The target is a GIY-YIG nuclease family protein from the Bacteroidota/Chlorobiota group, possibly a single domain of it.

Target sequence: MNFVYVLKSQQDGKRYIGLTNNLEKRLRQHNSGKVKSTKNRRPFSLVYYEEFEDRSEAAQREKFFKTGKGREFLNNKLMVL

Starting antibody Fv, numbered sequentially along each chain: VH: EVQLLESGGDLIQPGGSLRLSCAASGVSVSKSQMSWVRQAPGKGLEWVSIIEVLGETHYADSVKGRFTISRDNSKNTLYLQMHSLRAEDTAVYYCARFTRNSGFLVWGKGTTVTVSS VL: DIVMTQSPSFLSASVGDRVTITCRASQGILEFLAWYQQKPGKAPKLLIQAISTLRSGVPSRFSGSGSGTEFTLTISSLQPEDFATYYCQQNFSDSFTFGQGTKVEIK

Predicted complex (target, then binder):
């Protein structure tokens, strides 16, 4: 199980992109303040995720989502939904 | 190897109720997107319902309000509870594993539901 | 709902022929396009994901292409075991839809 996930901060409206093997646990960690980098941006909602069979594929997808082209892809995907 | 096995298909009268089961192995139903897809005799494929990793559910308009997808994590089993069955619900019902990147990547053998008076 | 329209609905071809099936979406679906093969009496099988990526074990005579709203499945040299119905399917939205299917018969 390899999830690339996209959170949206309800405080600043900006995204956070991460990789995990347990989506439910990781979302709880973010919203309970256990993740230093997101503690001051809580609460978060999960707005998107993709599952990959291979960790390497998931890592490449996470890296892509953090590029300018990846942001454009997410804007396109999430604005139409 | 992921394997999905459906059961519970039957002959039933209009207005009746039925619960389909899908026993899974090689995959955790509680950590996966799981779906039901059906196929009426001689017809194409129609998506029915999905349960997301975090438990949110979605339904095709044709079954909304009549069907409920659920899972039992202790039995690693997916369910489709069907109520107010109609003749047009007659189909083979497939359990399927879904990912957004792949689509419906693993399918069961299907179980047949026939709704007829 | 995003409507998926396949063309043709039925075709008959000889072994060795190049076969092309077209799938059109009623709106853009990015790369979220899959192709399935279904033989009589069997469950569907995922052939191609993300427009063009072959699933493991799928013969290289199968290929997928397209972008935006128009997509194709090609069989470069049709084999007797390729007799089946083929479906496209979008997984862009949360209300997934299939094309109506293309039945391929071998002569």
């Amino acid at each position: 199980m390899n999830f690339v996930y996209v959170l949206k901060s309800q405080q600043d409206g900006k995204r956070y992109i991460g990789l995990t093997n347990n989506l439910e646990k990781r979302l709880r960690q973010h919203n309970s303040g256990k993740v230093k980098s997101t503690k001051n941006r809580r609460p978060f909602s999960l707005v998107y995720y993709e599952e990959f069979e291979d960790r390497s594929e998931a890592a490449q997808r996470e890296k892509f989502f953090k590029t300018g082209k990846g942001r454009e892809f997410l804007n396109n995907k999430l604005m139409v939904l | 190897e992921v394997q999905l096995l459906e059961s519970g298909g039957d002959l039933i009268q209009p207005g009746g109720s039925l619960r389909l089961s899908c026993a899974a192995s090689g995959v955790s139903v509680s950590k996966s997107q799981m779906s039901w897809v059906r196929q009426a005799p001689g017809k194409g494929l129609e998506w029915v319902s999905i349960i997301e990793v975090l438990g949110e559910t979605h339904y095709a308009d044709s079954v909304k309000g009549r069907f409920t997808i659920s899972r039992d994590n202790s039995k690693n089993t997916l369910y489709l509870q069907m109520h107010s069955l109609r003749a047009e619900d007659t189909a083979v019902y497939y359990c399927a594993r879904f990912t957004r990147n792949s689509g419906f990547l693993v399918w069961g053998k299907g179980t047949t539901v026939t709704v007829s008076s | 709902d995003i409507v998926m329209t396949q063309s043709p609905s039925f075709l008959s071809a000889s072994v060795g022929d190049r076969v092309t099936i077209t799938c059109r979406a009623s709106q853009g679906i990015l790369e979220f396009l899959a192709w399935y093969q279904q033989k009589p009496g069997k469950a569907p099988k995922l052939l191609i994901q993300a427009i063009s990526t072959l699933r493991s074990g799928v013969p290289s005579r199968f290929s997928g292409s397209g972008s935006g709203t128009e997509f194709t499945l090609t069989i470069s040299s049709l084999q007797p075991e390729d007799f089946a119905t083929y479906y496209c399917q979008q997984n862009f939205s949360d209300s997934f839809t299939f094309g109506q299917g293309t039945k391929v018969e071998i002569k």

Every structure and every effect on binding described here is a computational prediction, not a measurement.

The first mutant, light-chain p.Phe92Trp in CDR-L3, is predicted to improve binding. Phe92 lies against target Lys77 and hydrogen-bonds to it through the backbone. Tryptophan keeps this arrangement and also reaches target Phe73, while light-chain Leu30 and Glu31 give up some packing nearby. The larger ring probably covers this helical surface better, and the mutant becomes the working design.

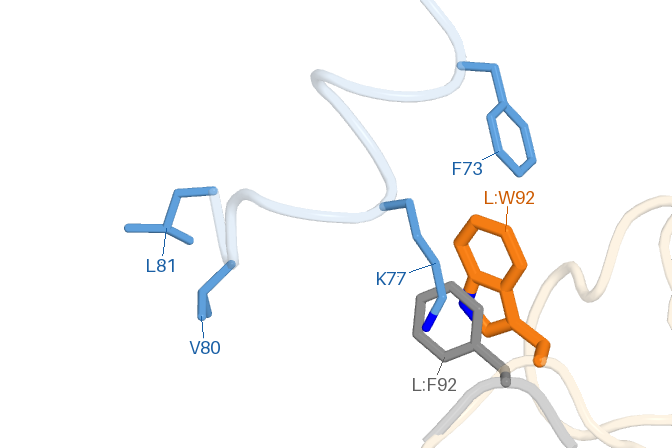
Light-chain p.Phe92Trp near target Phe73, Lys77, Val80 and Leu81, with the old side chain gray, the new one orange and target residues blue. The close-ups each come from a single predicted structure, whose polar contacts are dashed; the text goes by what most predictions agree on, which may be fewer bonds.

With heavy-chain p.Val53Ile/light-chain p.Asp94Arg, the modelled interaction gets weaker. In CDR-H2, Ile53 still rests on target Phe3, Leu23 and Tyr49, but loses valine's backbone hydrogen bond to Tyr49. In CDR-L3, Asp94 only grazes target Lys77, and Arg94 only grazes Leu81. The extra methyl group at 53 may crowd a snug site, although the substitutions cannot be judged separately. Neither is kept.

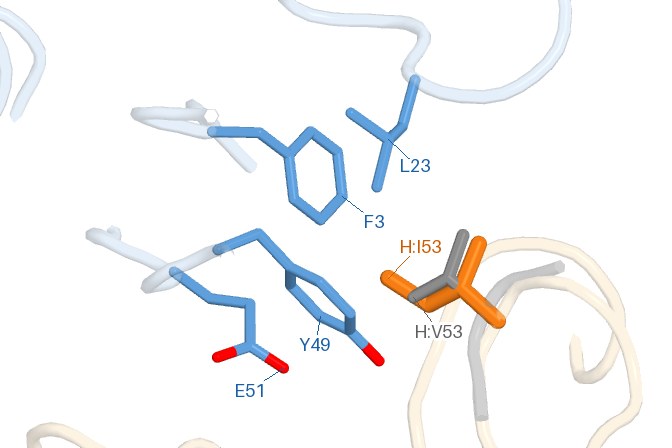
Heavy-chain p.Val53Ile beside target Phe3, Leu23, Tyr49 and Glu51.

Heavy-chain p.Leu54Phe/light-chain p.Ser93Leu is predicted to impair binding severely. Leu54 in CDR-H2 normally nestles against target Leu23, Glu24 and Leu46, while Ser93 in CDR-L3 just brushes target Lys77. The mutant cannot be placed reliably on the target, so there are no new contacts to read. Either bulkier side chain could be responsible, and both are discarded.

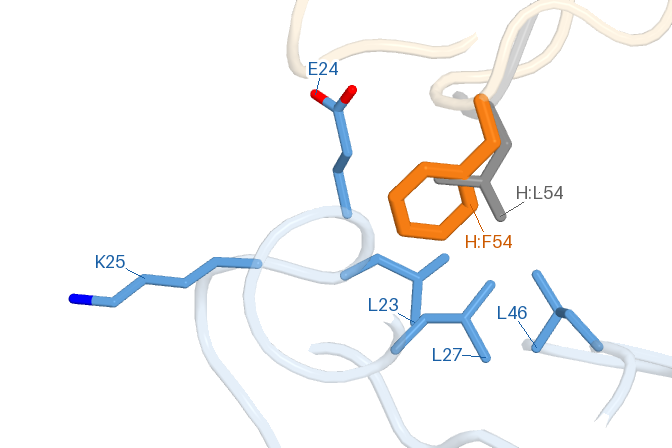
Heavy-chain p.Leu54Phe laid onto the earlier design's pose, with target Leu23, Glu24, Lys25, Leu27 and Leu46.

Heavy-chain p.Val53His makes the modelled interaction much weaker, leaving no trustworthy binding mode. Valine fills a hydrophobic patch made by target Phe3, Leu23 and Tyr49, where an imidazole is presumably too large and too polar. Valine stays.

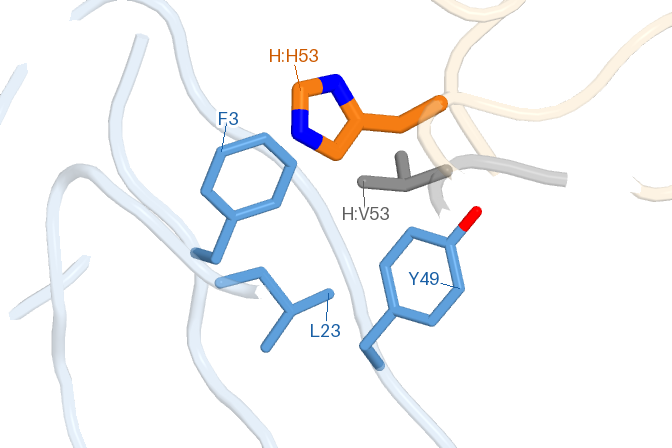
Heavy-chain p.Val53His with target Phe3, Leu23 and Tyr49.

In CDR-L1, light-chain p.Phe32Ile is predicted to be harmful. Phe32 leans on target Phe73, whereas isoleucine only skims Tyr48, Phe73 and Lys77. Neighbors pick up contacts, including light-chain Trp92 with target Val80, but these apparently do not make up for the lost aromatic pairing. The working design keeps phenylalanine.

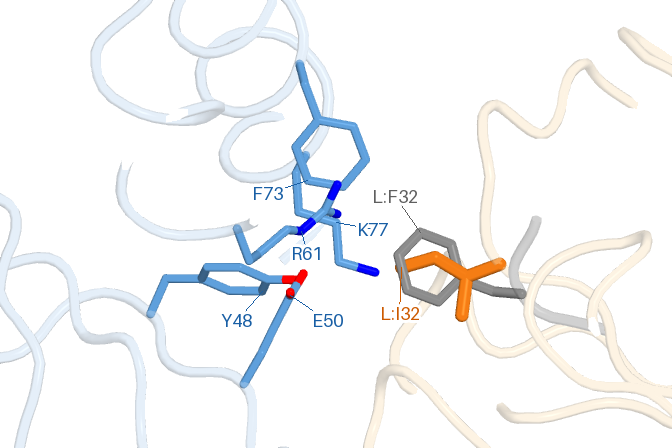
Light-chain p.Phe32Ile among target Tyr48, Glu50, Arg61, Phe73 and Lys77.

Light-chain p.Arg55His, in CDR-L2, also weakens the modelled interaction. Arg55 forms a salt bridge with target Glu53, while the shorter, mostly neutral histidine finds no lasting partner. The heavy chain rearranges as well, with Arg97 losing its salt bridge to target Glu51, so the cost may not be purely local. Arg55 is retained.

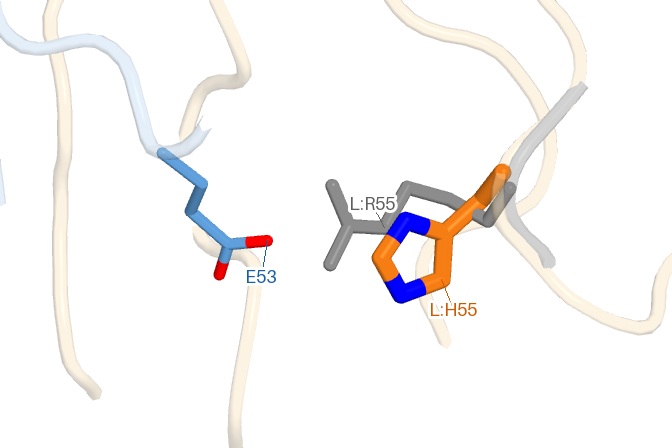
Light-chain p.Arg55His and target Glu53.

A large loss of binding is predicted for heavy-chain p.Arg97Val in CDR-H3. Arginine pairs with Glu51 on a target strand, and valine has neither the charge nor the reach to replace it. The antibody shifts on the target, and heavy-chain Gln33 and Glu52 lose their hydrogen bonds to target Tyr49. Arg97 seems to help set the whole orientation, and it stays.

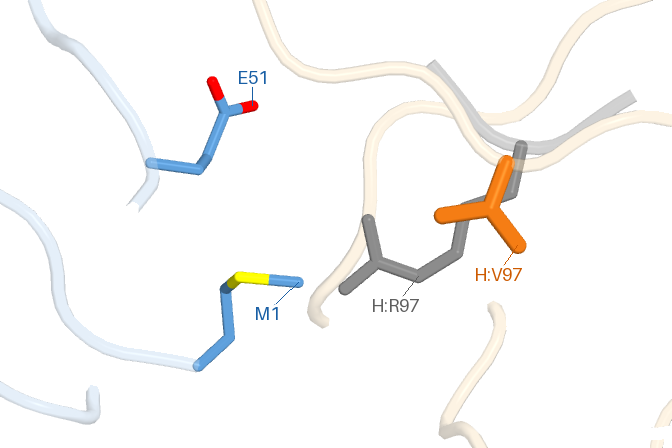
Heavy-chain p.Arg97Val with target Met1 and Glu51.

Light-chain p.Asp94Ser is predicted to be harmless, though no real gain. A marginal contact with target Lys77 gives way to an equally faint one with Val80, which light-chain Trp92 now packs against. The aspartate's charge appears to contribute little, and the working design is unchanged.

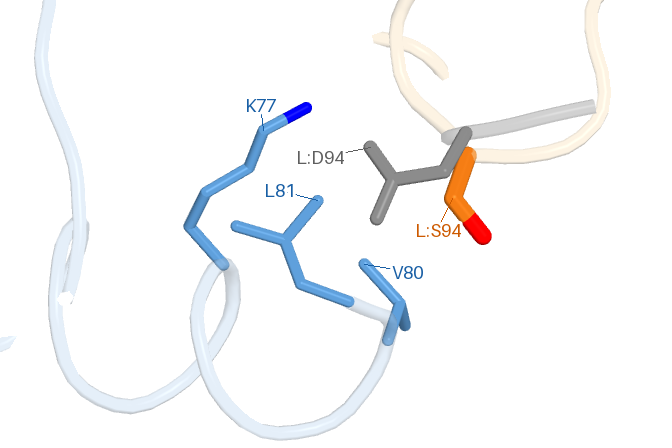
Light-chain p.Asp94Ser near target Lys77, Val80 and Leu81.

The modelled interaction gets far weaker with light-chain p.Glu31Trp in CDR-L1. Glutamate makes a salt bridge to Arg61 on a target helix. Tryptophan lies against Arg61 and Phe73 instead, and heavy-chain Gln33 loses its hydrogen bond to target Tyr49. Added packing seems a poor exchange for an acid beside this positive charge, so Glu31 remains.

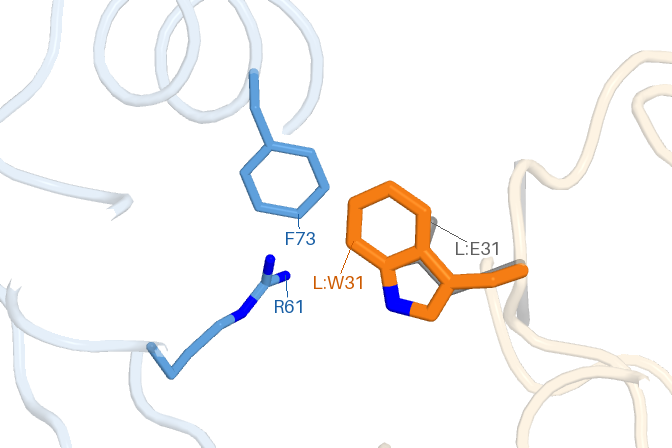
Light-chain p.Glu31Trp beside target Arg61 and Phe73.

Heavy-chain p.Arg100Phe/light-chain p.Trp92Gln is predicted to be very harmful. Arg100 in CDR-H3 rests on target Tyr48, uncomfortably near the like charge of Lys77, and Trp92 covers target Phe73 and Lys77. No dependable complex emerges for the mutant. Removing the indole is a plausible cause, given the first mutant, but Phe100 could contribute too. Both substitutions are dropped.

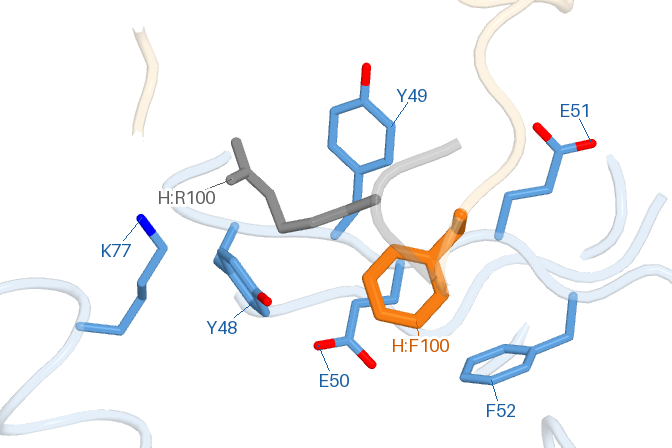
Heavy-chain p.Arg100Phe superposed on the earlier design's pose, with target Tyr48, Tyr49, Glu50, Glu51, Phe52 and Lys77.

Light-chain p.Leu30Asn/p.Asp94Arg strengthens the modelled interaction, and both substitutions enter the working design. Asn30 in CDR-L1 sits against target Phe73 as leucine did, and Arg94 trades a glancing contact with target Lys77 for one with Leu81. On the heavy chain, Gln33 and the Arg100 backbone now hydrogen-bond to target Glu51, while the Arg97 salt bridge and the bonds from Gln33 and Glu52 to target Tyr49 disappear.

The same rearrangement occurs with heavy-chain p.Val53Ile/light-chain p.Asp94Arg, so it does not explain the gain. That comparison does cast suspicion on Ile53 in the earlier mutant. It also suggests that heavy-chain Arg97 matters for more than its salt bridge.

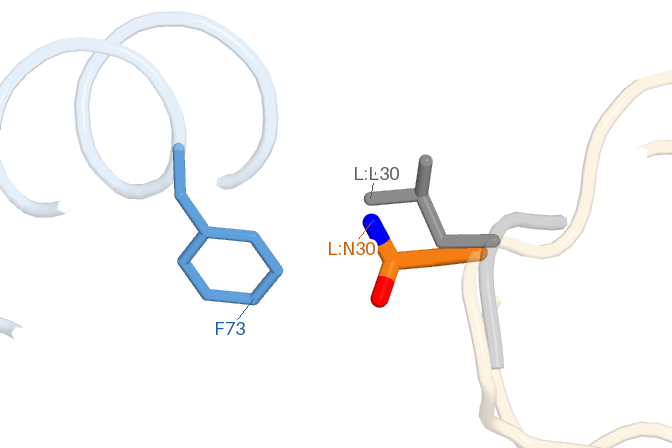
Light-chain p.Leu30Asn next to target Phe73.

For heavy-chain p.Val53Glu, the prediction is a drastic loss of binding, with no credible placement on the target. The substitution would press a carboxylate into the patch of target Phe3, Leu23 and Tyr49, probably shedding water without gaining a compensating charge. Valine is kept.

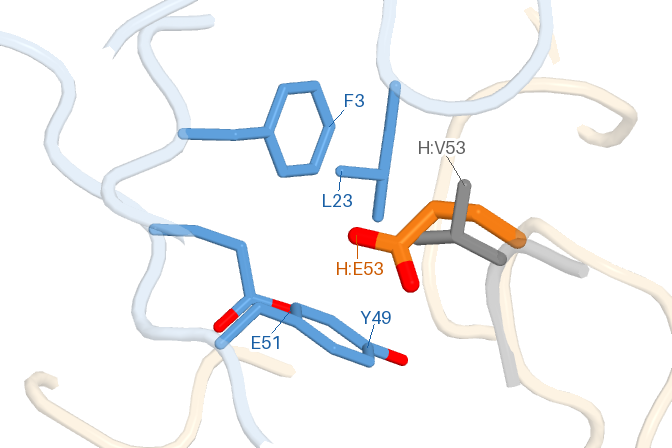
Heavy-chain p.Val53Glu overlaid on the earlier design's pose, with target Phe3, Leu23, Tyr49 and Glu51.

Heavy-chain p.Arg100Asn/light-chain p.Phe96Leu is predicted to be helpful, and the pair is carried forward. Asn100 preserves the packing on target Tyr48, hydrogen-bonds to the Tyr49 backbone in place of the earlier bond to Glu51, and removes the positive charge near Lys77. Heavy-chain Glu52 and Arg97 regain their links to target Tyr49 and Glu51, although light-chain Arg55 loses its salt bridge.

Relief of repulsion is an attractive explanation. Light-chain position 96 in CDR-L3 has no persistent target contact with either side chain, but it could act indirectly, so the credit cannot go to Asn100 alone.

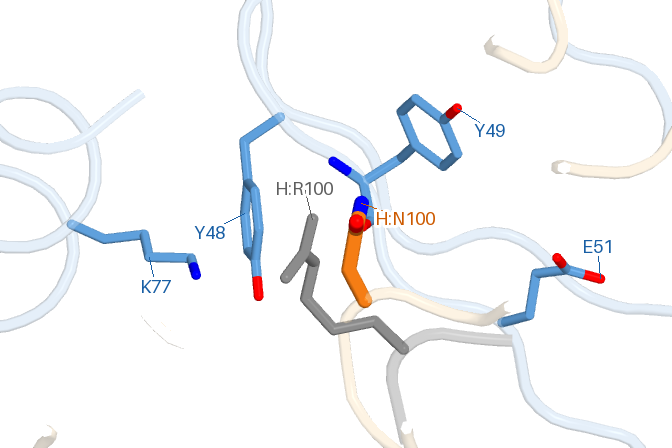
Heavy-chain p.Arg100Asn with target Tyr48, Tyr49, Glu51 and Lys77.

Light-chain p.Ser93Gly leaves the modelled interaction about the same. Both residues merely brush target Lys77 and Val80, and a restored hydrogen bond from heavy-chain Gln33 to target Tyr49 makes no clear difference. The hydroxyl looks dispensable, but the working design keeps serine.

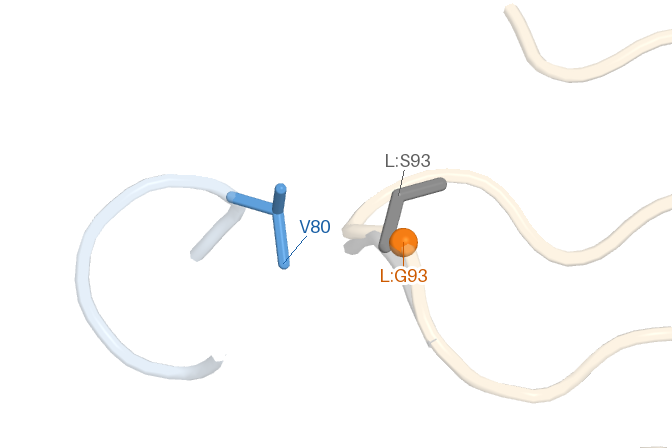
Light-chain p.Ser93Gly near target Val80.

With light-chain p.Asn91Trp/p.Trp92Arg, predicted binding falls sharply. Position 91 keeps its backbone hydrogen bond to target Lys77. Trp92, however, by now spans target Phe73, Asn76, Lys77 and Val80, and arginine retains only the Lys77 part of that packing while hydrogen-bonding to the Asn76 and Lys77 backbone. Light-chain Arg94 also loses the hold it has developed on target Val80 and Leu81. Polar bonds seem not to replace the broad ring, though bulk at 91 may share the blame. The mutant is set aside.

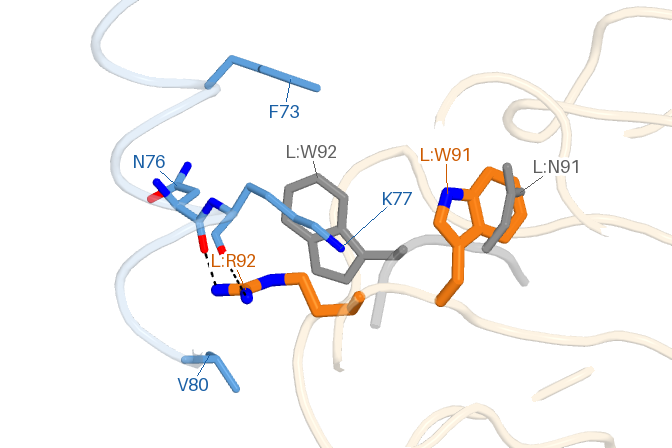
Light-chain p.Asn91Trp/p.Trp92Arg against target Phe73, Asn76, Lys77 and Val80.

Heavy-chain p.Glu52Arg/p.Val53Phe is predicted to impair binding. Arg52 gives up glutamate's hydrogen bond to target Tyr49 and only just reaches Leu81. Phe53 packs against target Leu23, Leu46 and Tyr49, but loses Phe3 and the backbone bond to Tyr49. Heavy-chain Leu54 comes away from target Leu23 and Glu24, even as heavy-chain Lys31 gains a salt bridge to Glu24. Together the substitutions appear to unseat CDR-H2, and neither is adopted.

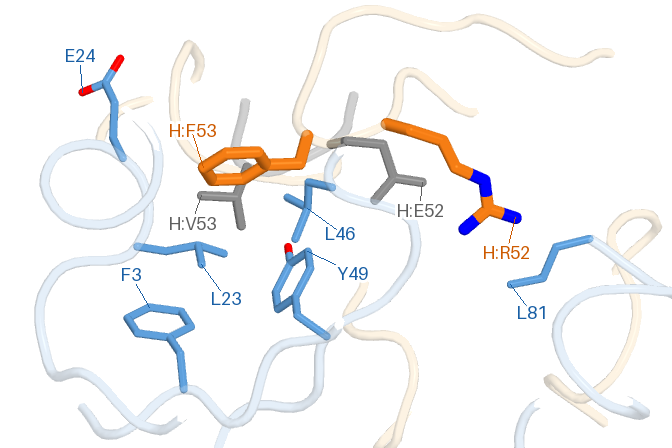
Heavy-chain p.Glu52Arg/p.Val53Phe with target Phe3, Leu23, Glu24, Leu46, Tyr49 and Leu81.

The best design overall therefore combines heavy-chain p.Arg100Asn with light-chain p.Leu30Asn/p.Phe92Trp/p.Asp94Arg/p.Phe96Leu. Its interface is confidently modelled, and it is predicted to bind far better than the starting antibody.

Final sequence: VH: EVQLLESGGDLIQPGGSLRLSCAASGVSVSKSQMSWVRQAPGKGLEWVSIIEVLGETHYADSVKGRFTISRDNSKNTLYLQMHSLRAEDTAVYYCARFTNNSGFLVWGKGTTVTVSS VL: DIVMTQSPSFLSASVGDRVTITCRASQGINEFLAWYQQKPGKAPKLLIQAISTLRSGVPSRFSGSGSGTEFTLTISSLQPEDFATYYCQQNWSRSLTFGQGTKVEIK

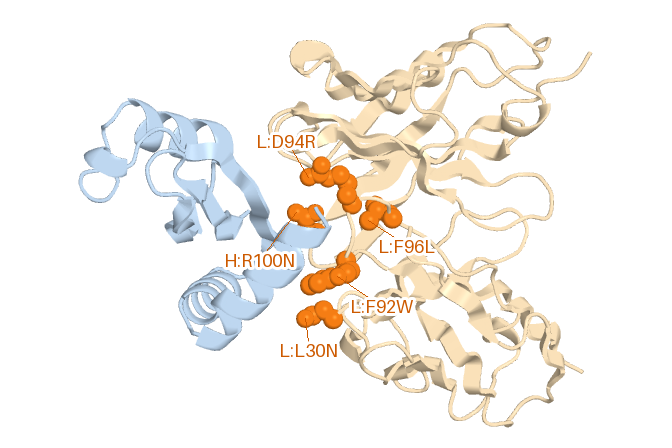
The whole final complex, with the target pale blue, the antibody pale orange and side chains that differ from the start shown as orange spheres.

Against this target, the predictions favor a close fit to two nonpolar patches, with polar contacts along the strand that runs from Tyr48 to Phe52. Target Phe3, Leu23 and Tyr49 prefer a small hydrophobic residue, heavy-chain Val53, flanked by Glu52 bonding to Tyr49 and Leu54 resting on target Leu23, Glu24 and Leu46. The helical face of target Phe73, Asn76, Lys77 and Val80 prefers aromatics, light-chain Trp92 and Phe32. Light-chain Asn30 and Arg94, favored as a pair, border this face.

Along the strand, the predictions favor heavy-chain Arg97 opposite target Glu51 and a neutral hydrogen-bonding residue at heavy-chain 100, the latter tested alongside light-chain Leu96. Light-chain Glu31 and Arg55 fare better than the replacements tried, although their salt bridges are absent from the final model, while light-chain 93 tolerates serine or glycine. The things to avoid are larger or polar residues at heavy-chain 53, stripping the rings from light-chain 32 and 92, hydrophobic replacements for heavy-chain Arg97 or light-chain Glu31 and, more tentatively, a positive charge crowding target Lys77.